The target surface covered here is mostly helical, a mix of greasy and charged side chains that runs out toward the end of the chain. It belongs to an ArnR1-like winged helix-turn-helix domain-containing protein from Methanomicrobia, and its partner is a 93-residue minibinder. Every structure and binding effect below is computed, not measured.

Target sequence: MNTEGMPLWKGTLDIPPKIGDDTKKMKRGVSTRSRWEIIQDILDVIVTTENRAKKTRIMKMAYLDWKNFQRHFGFLIDSGFIVEIDDPSEGTVYGLTRRGKELRSKLKDLELVVSV

Starting binder: MSKKDDEEFKKLLKEAKRIFEELEKLMKSKGLEEFLDDELFKKLIKKFGELKKYAKKASRETRKEFLKFIERIIRSFDDLVDPVFEDKEEEEQ

The predicted pose of the binder on its target:
Amino acid sequence: MNTEGMPLWKGTLDIPPKIGDDTKKMKRGVSTRSRWEIIQDILDVIVTTENRAKKTRIMKMAYLDWKNFQRHFGFLIDSGFIVEIDDPSEGTVYGLTRRGKELRSKLKDLELVVSV
Amino acid sequence: MSKKDDEEFKKLLKEAKRIFEELEKLMKSKGLEEFLDDELFKKLIKKFGELKKYAKKASRETRKEFLKFIERIIRSFDDLVDPVFEDKEEEEQ
Repeated sequence: MNTEGMPLWKGTLDIPPKIGDDTKKMKRGVSTRSRWEIIQDILDVIVTTENRAKKTRIMKMAYLDWKNFQRHFGFLIDSGFIVEIDDPSEGTVYGLTRRGKELRSKLKDLELVVSV
Repeated sequence: MSKKDDEEFKKLLKEAKRIFEELEKLMKSKGLEEFLDDELFKKLIKKFGELKKYAKKASRETRKEFLKFIERIIRSFDDLVDPVFEDKEEEEQ
């Protein structure tokens, strides 16, 4: 593993990549999200859709491919943070349980810790 | 550049690290929900509020240490919320 967020080397060749000042675009650049940020985004999408969101909408709005979505979404369901709701008019939708709302709240607090 | 402010920041950072080390023990034994509901997590959040007051005044070296600590927190939490990582740890009995 080379330098954390630094160019690969120091004494070798200076490679001035189009480094792109990566620094401030973490949230928009979905590909660099930490796993807890991905979970937070999933929970946020559900809440902002009135706690009744379709699975594919959650995946799209959280900017996840299917494989990563299934991994994190499955963890949240299996752990009891998200519940499946069979709605006669809307079909299968998903909402946060009480534990899911508490997790979301705690992740907001964690964000305050790690954002400088 | 206040030398006293930098020393206060280092003191607060040391306290935050101690709190987080205790939290890591709880995470390892009790899992994600206990980590987020624990009183230690609340103490850590409060300590970080204090740390941020001094962050702009801290020396470059001290800020670098602070950022490394934040990376450690992120990594520890990511490990906790990733349900599948390595084949050896997924062996069910």

Each mutant is built on and compared with the current lead, the best design so far. Mutations always refer to the binder.

## Mutant 1: D37E, D78P, F85Y

Is this trio affinity-enhancing, affinity-reducing or neutral?

Result: Predicted to be affinity-reducing, with no reliable pose to inspect. In the lead, binder Asp37 sits near the like-charged target Glu102, Phe85 has no steady contact, and Asp78 hydrogen-bonds to the backbone of target Arg35 and Trp36. Proline cannot supply those bonds and may distort helix 4, making it a plausible but unproven culprit.

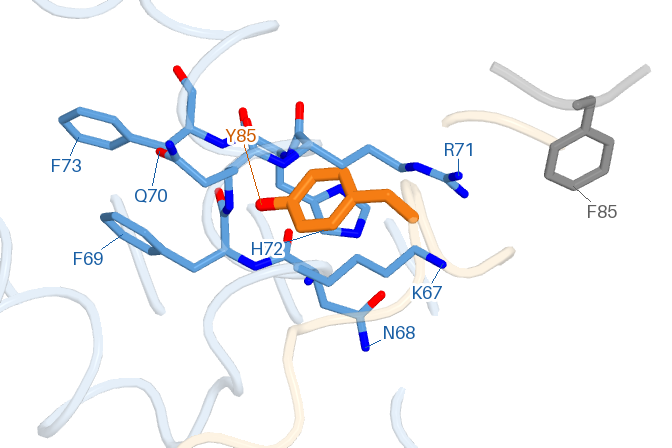
F85Y near target Arg71 and His72, with the mutant laid onto the earlier pose, the old side chain gray, the new one orange and target residues blue. Dashes in these pictures mark polar contacts in a single prediction; the text follows the consensus of the predictions, so the two can differ.

## Mutant 2: I70F

Which way does I70F shift affinity?

Result: Downward; affinity likely drops. Ile70, on binder helix 4, rests against target Val114. The larger, rigid ring may not fit there, but the mutant's pose is too uncertain to tell.

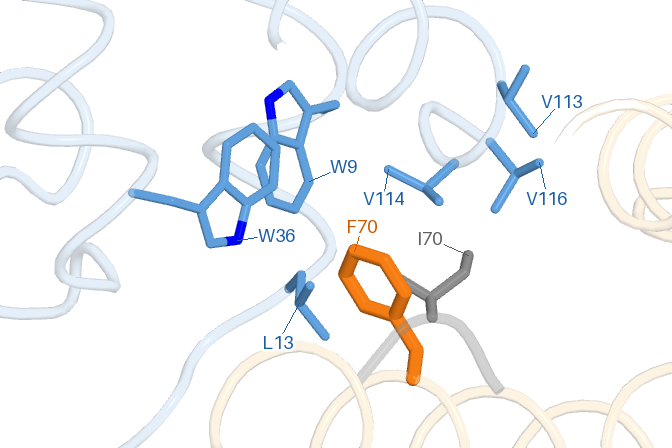
I70F with target Trp36, Val113, Val114 and Val116.

## Mutant 3: I74S

In which direction, if any, does binding change with I74S?

Result: Upward; predicted binding improves greatly. One helical turn from position 70, binder Ile74 also leans on target Val114. Serine trades that contact for hydrogen bonds to target Ser34 and Trp36, suggesting that a small polar group suits this spot. I74S joins the lead.

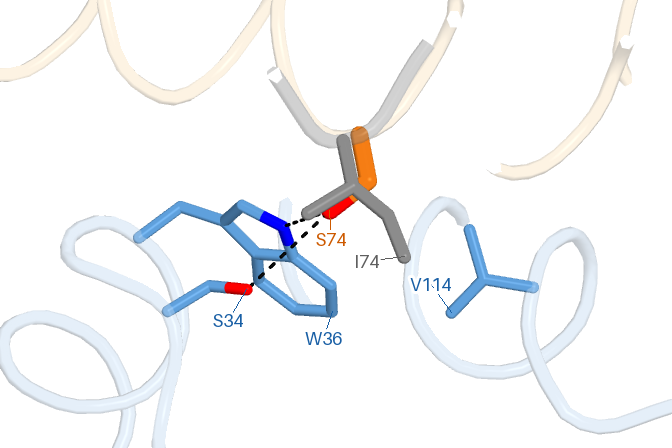
I74S with target Ser34, Trp36 and Val114.

## Mutant 4: L32F, I45F, F85Y

Should we expect these three mutations to boost binding?

Result: No, expect a decline. On binder helix 2, Phe32 keeps leucine's contact with target Phe81 and adds Phe75 and Leu103. On helix 3, Phe45 adds target Leu112 to Asp109 and Val113. But Tyr85 only grazes target Arg35, where the lead's Phe85 lies against both Arg35 and Arg71. That loss may matter, or the new rings may crowd the interface.

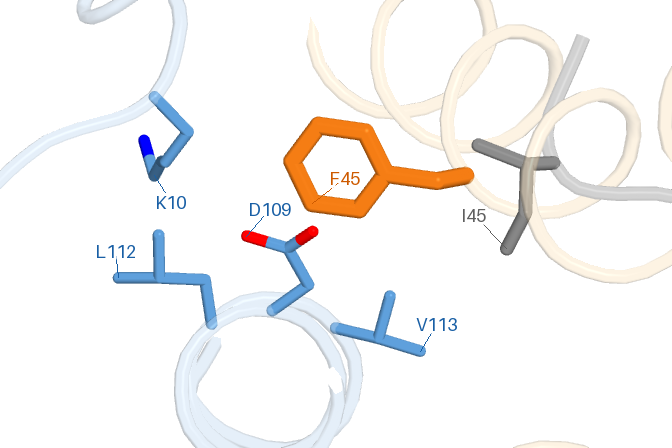
I45F with target Asp109, Leu112 and Val113.

## Mutant 5: D79S

Does D79S gain or lose affinity relative to the current lead?

Result: It is predicted to lose affinity. Binder Asp79, on helix 4, forms a salt bridge with target Arg35, which the uncharged serine no longer contacts. Binder Glu86 picks up a bridge to that arginine, apparently without making up the difference.

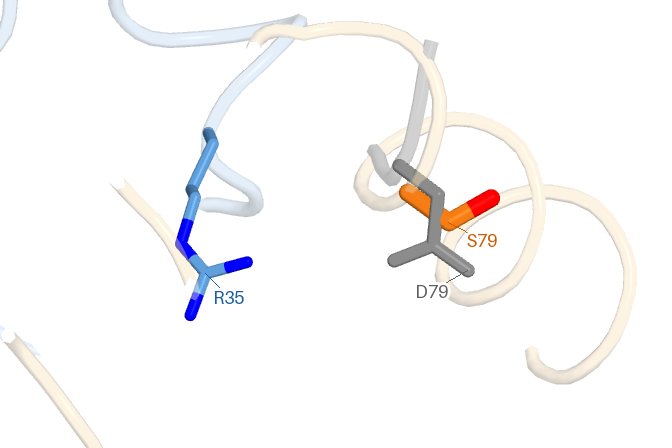
D79S with target Arg35.

## Mutant 6: S74L

Is S74L affinity-enhancing, affinity-reducing or neutral?

Result: Strongly affinity-reducing in the model. The binder's hydrogen bonds from Ser74 to target Ser34 and Trp36 give way to leucine packing against Trp36, Leu110 and Val114, and the pose shifts. Both isoleucine and leucine trail serine here, probably because bulky hydrocarbon takes up room and offers no hydrogen bond.

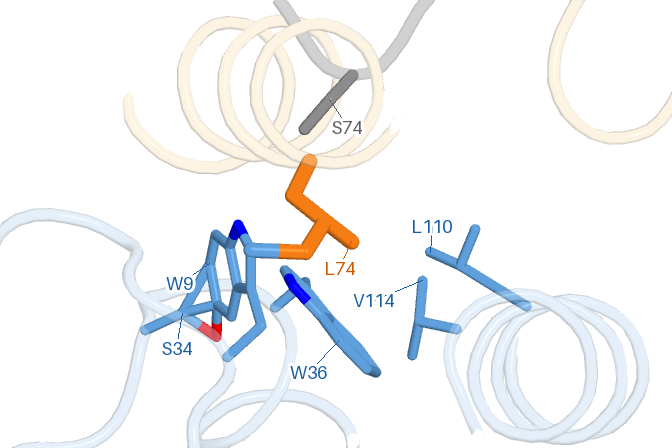
S74L with target Ser34, Trp36, Leu110 and Val114.

## Mutant 7: F35Y, K52R, I73M

Which way does this set move affinity?

Result: Downward; affinity likely drops sharply. Binder Tyr35 loses phenylalanine's contact with target Lys106. Arg52, like lysine, bonds to the target's Leu112 backbone and touches Val116, while position 73 remains marginal. Elsewhere, binder Phe41 leaves target Leu110, and binder Asp82 loses its salt bridge to target Arg71. These scattered losses single out no one mutation.

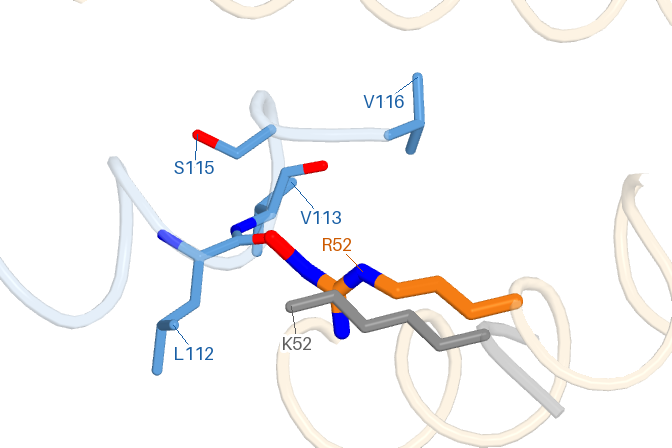
K52R with target Leu112, Ser115 and Val116.

## Mutant 8: F35V, I70Q, F85M

How does binding change with these three together?

Result: Upward; computed binding improves greatly. Binder Gln70 keeps isoleucine's contact with target Val114 and adds hydrogen bonds to the backbone of Val113 and Ser115. Val35 lets go of target Lys106, Met85 only brushes target Arg71, and the pose shifts. Glutamine's amide is an appealing explanation, though it is never tested alone. All three mutations carry forward.

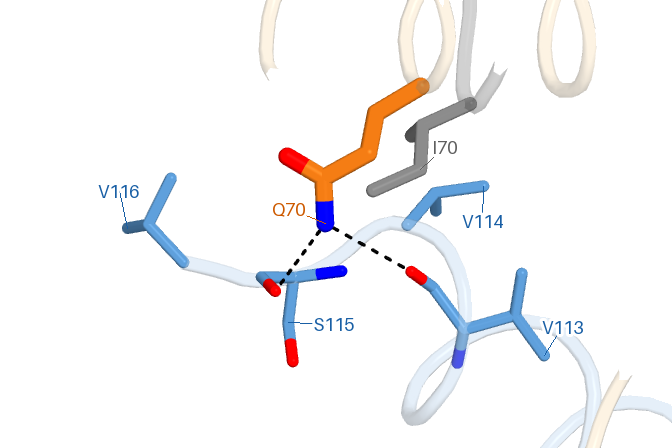
I70Q with target Val113, Val114 and Ser115.

## Mutant 9: L36V

Is a boost likely from L36V?

Result: No, expect essentially no change. On binder helix 2, valine touches target Lys106 just as leucine does, so the shorter side chain seems sufficient. The lead keeps Leu36.

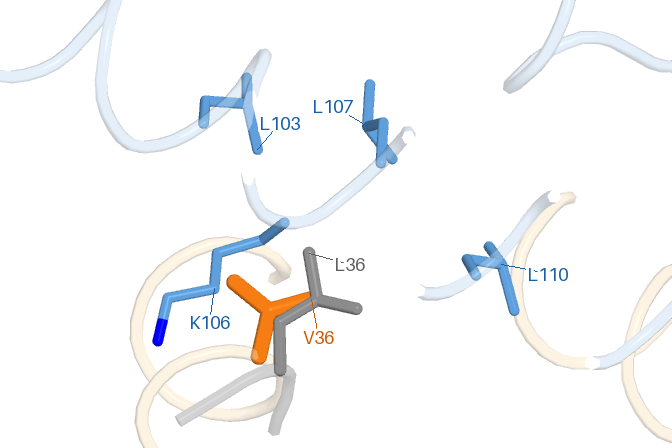
L36V with target Leu103, Lys106 and Leu107.

## Mutant 10: E22K, I45V, K88V

Does this mutant gain or lose affinity?

Result: Neither, by prediction. Binder positions 22 and 88 have no steady target contact before or after. Val45 drops isoleucine's contact with target Asp109 but holds on to Val113, which may be the more useful one. The lead is unchanged.

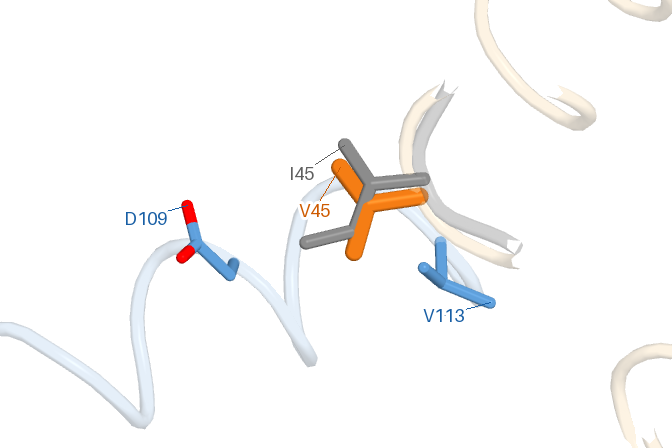
I45V with target Asp109 and Val113.

## Mutant 11: K43E, P83K, M85I

Are these mutations together affinity-enhancing, affinity-reducing or neutral?

Result: Predicted to be affinity-enhancing. Where binder Met85 only brushes target Arg71, Ile85 nestles against Arg71, His72 and Phe75. Binder Val84 and Lys88 also reach Phe75, while Val81 leaves it. Positions 43 and 83 make no steady contact either way, but removing a proline could help helix 4 lie along the target. All three enter the lead.

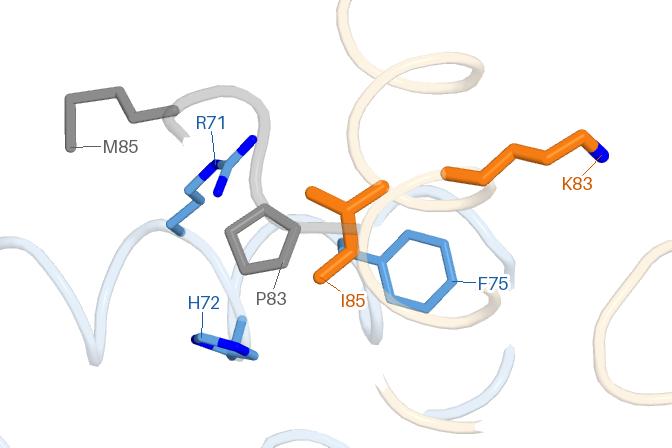
M85I and P83K with target Arg71, His72 and Phe75, the earlier binder laid onto the mutant's pose.

## Mutant 12: E33I

Where does E33I send affinity?

Result: Neither up nor down; affinity is likely unchanged. Binder Glu33, on helix 2, touches target Phe81 and pairs with Arg99. Isoleucine instead lies against target Glu102 and Leu103, seemingly an even exchange of charge pairing for packing. Glu33 stays.

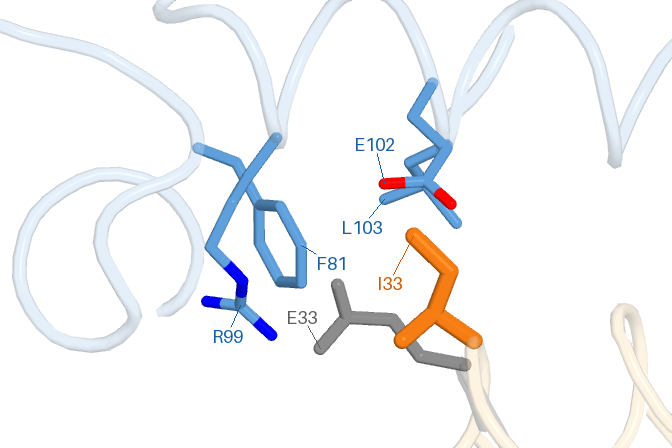
E33I with target Phe81, Arg99, Glu102 and Leu103.

## Mutant 13: I85M

In which direction does I85M alone change binding?

Result: No directional change is predicted. Binder Met85 now reaches the same target Arg71, His72 and Phe75 as isoleucine. This suggests that mutant 11 owes its gain less to isoleucine than to its companions, perhaps the removal of Pro83. The lead retains Ile85.

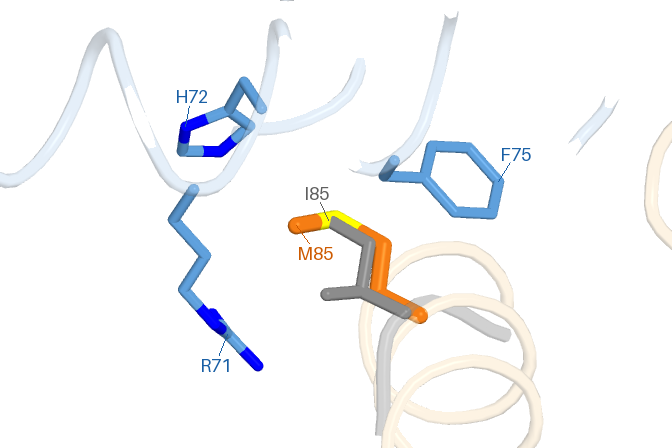
I85M with target Arg71, His72 and Phe75.

## Mutant 14: D37L

Should we expect D37L to strengthen binding?

Result: No, expect about the same. Binder Asp37 forms a salt bridge with target Lys106, whereas leucine rests on Lys106 and Glu102. That packing, plus a new bridge from binder Asp78 to target Arg35, may offset the lost charge pair. Asp37 remains.

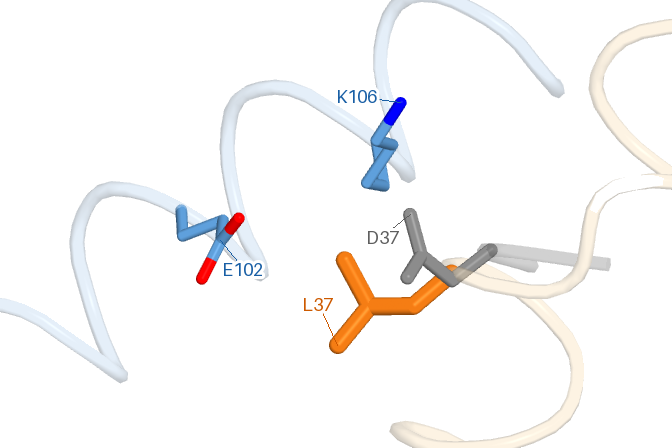
D37L with target Glu102 and Lys106.

## Mutant 15: A55Y, I85M, K88V

Is affinity gained or lost with this combination?

Result: The model shows neither gain nor loss. Binder Tyr55 reaches target Val116, which alanine does not, and Met85 preserves isoleucine's contacts. Val88 keeps lysine's contact with target Phe75 but not with target Asp78. Hydrogen bonds also rearrange around target Ser34 and Trp36. The changes may cancel, and none is kept.

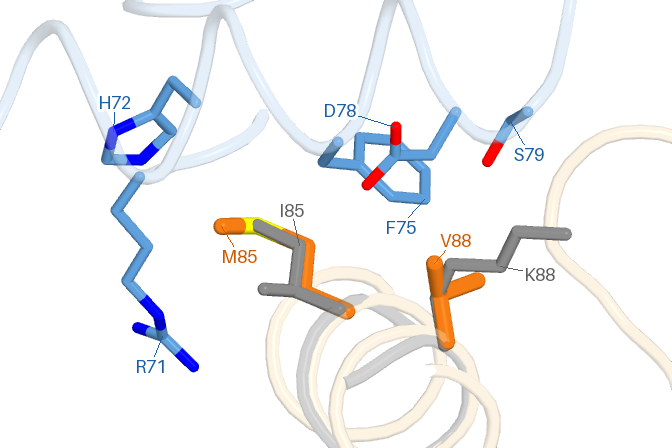
I85M and K88V with target Arg71, His72, Phe75 and Asp78.

## Mutant 16: E33K, L36N, D78R

Is this group affinity-enhancing, affinity-reducing or neutral?

Result: Predicted to be strongly affinity-reducing. Binder Lys33 replaces glutamate's salt bridge to target Arg99 with a backbone hydrogen bond, bringing like charges together. Asn36 bonds to the target backbone but gives up leucine's packing on Lys106 and Leu107. Arg78 bonds to target Ser34 but loses aspartate's bonds to the Arg35 and Trp36 backbone. Positive charges beside target arginines are plausible suspects, though blame cannot be divided.

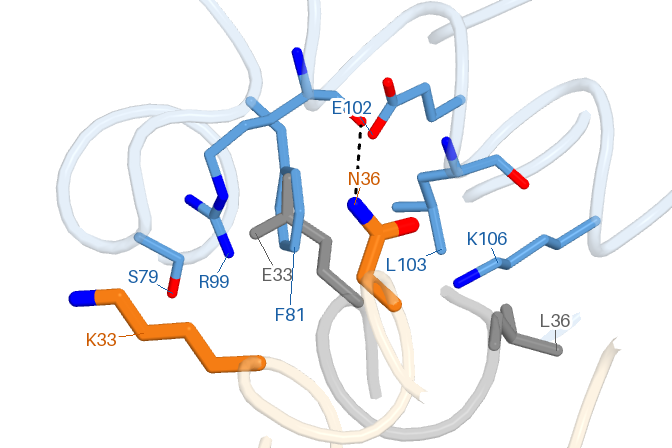
L36N and E33K with target Arg99, Leu103 and Lys106, the earlier binder laid onto the mutant's pose.

## What this target wants

The best design is mutant 11, carrying F35V, K43E, I70Q, I74S, P83K and F85I relative to the start. It is predicted to bind far better, with a confidently modelled interface.

Final binder: MSKKDDEEFKKLLKEAKRIFEELEKLMKSKGLEEVLDDELFKELIKKFGELKKYAKKASRETRKEFLKFQERISRSFDDLVDKVIEDKEEEEQ

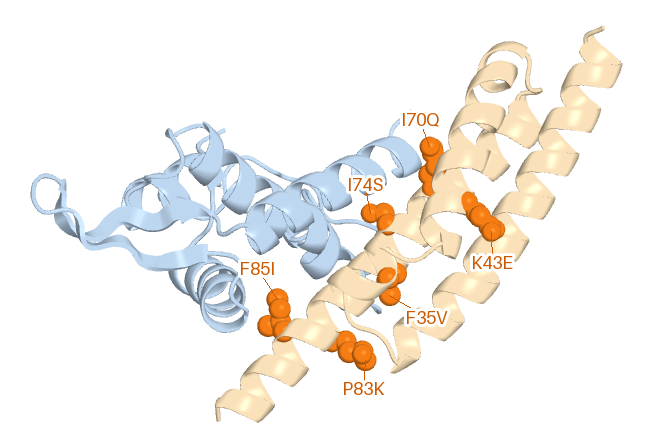
The final complex, with the target pale blue, the binder pale orange and side chains that differ from the start as orange spheres.

The predictions favor polar side chains at key points on binder helix 4. The clearest case is a small hydrogen-bonding residue at 74, facing target Ser34 and Trp36. Glutamine at 70, reaching the backbone of target Val113 and Ser115, looks useful too. Around target Arg35, they favor keeping the binder's aspartates at 78, 79 and 82, although only 79 is tested alone and it makes no steady contact in the final model.

Hydrophobic residues carry much of the rest. Binder Leu32, Leu36, Phe41, Ile45, Phe48, Ile73 and Phe77 cover the target stretch from Leu103 to Val114, while Val84 and isoleucine or methionine at 85 meet target Phe75. Binder positions 33 and 37 tolerate either an acid or the branched hydrophobic residue tried at each.

The predictions disfavor bulky hydrocarbon at binder position 74 and phenylalanine at 70. Less certainly, they argue against proline in helix 4 and added positive charge beside the target's arginines.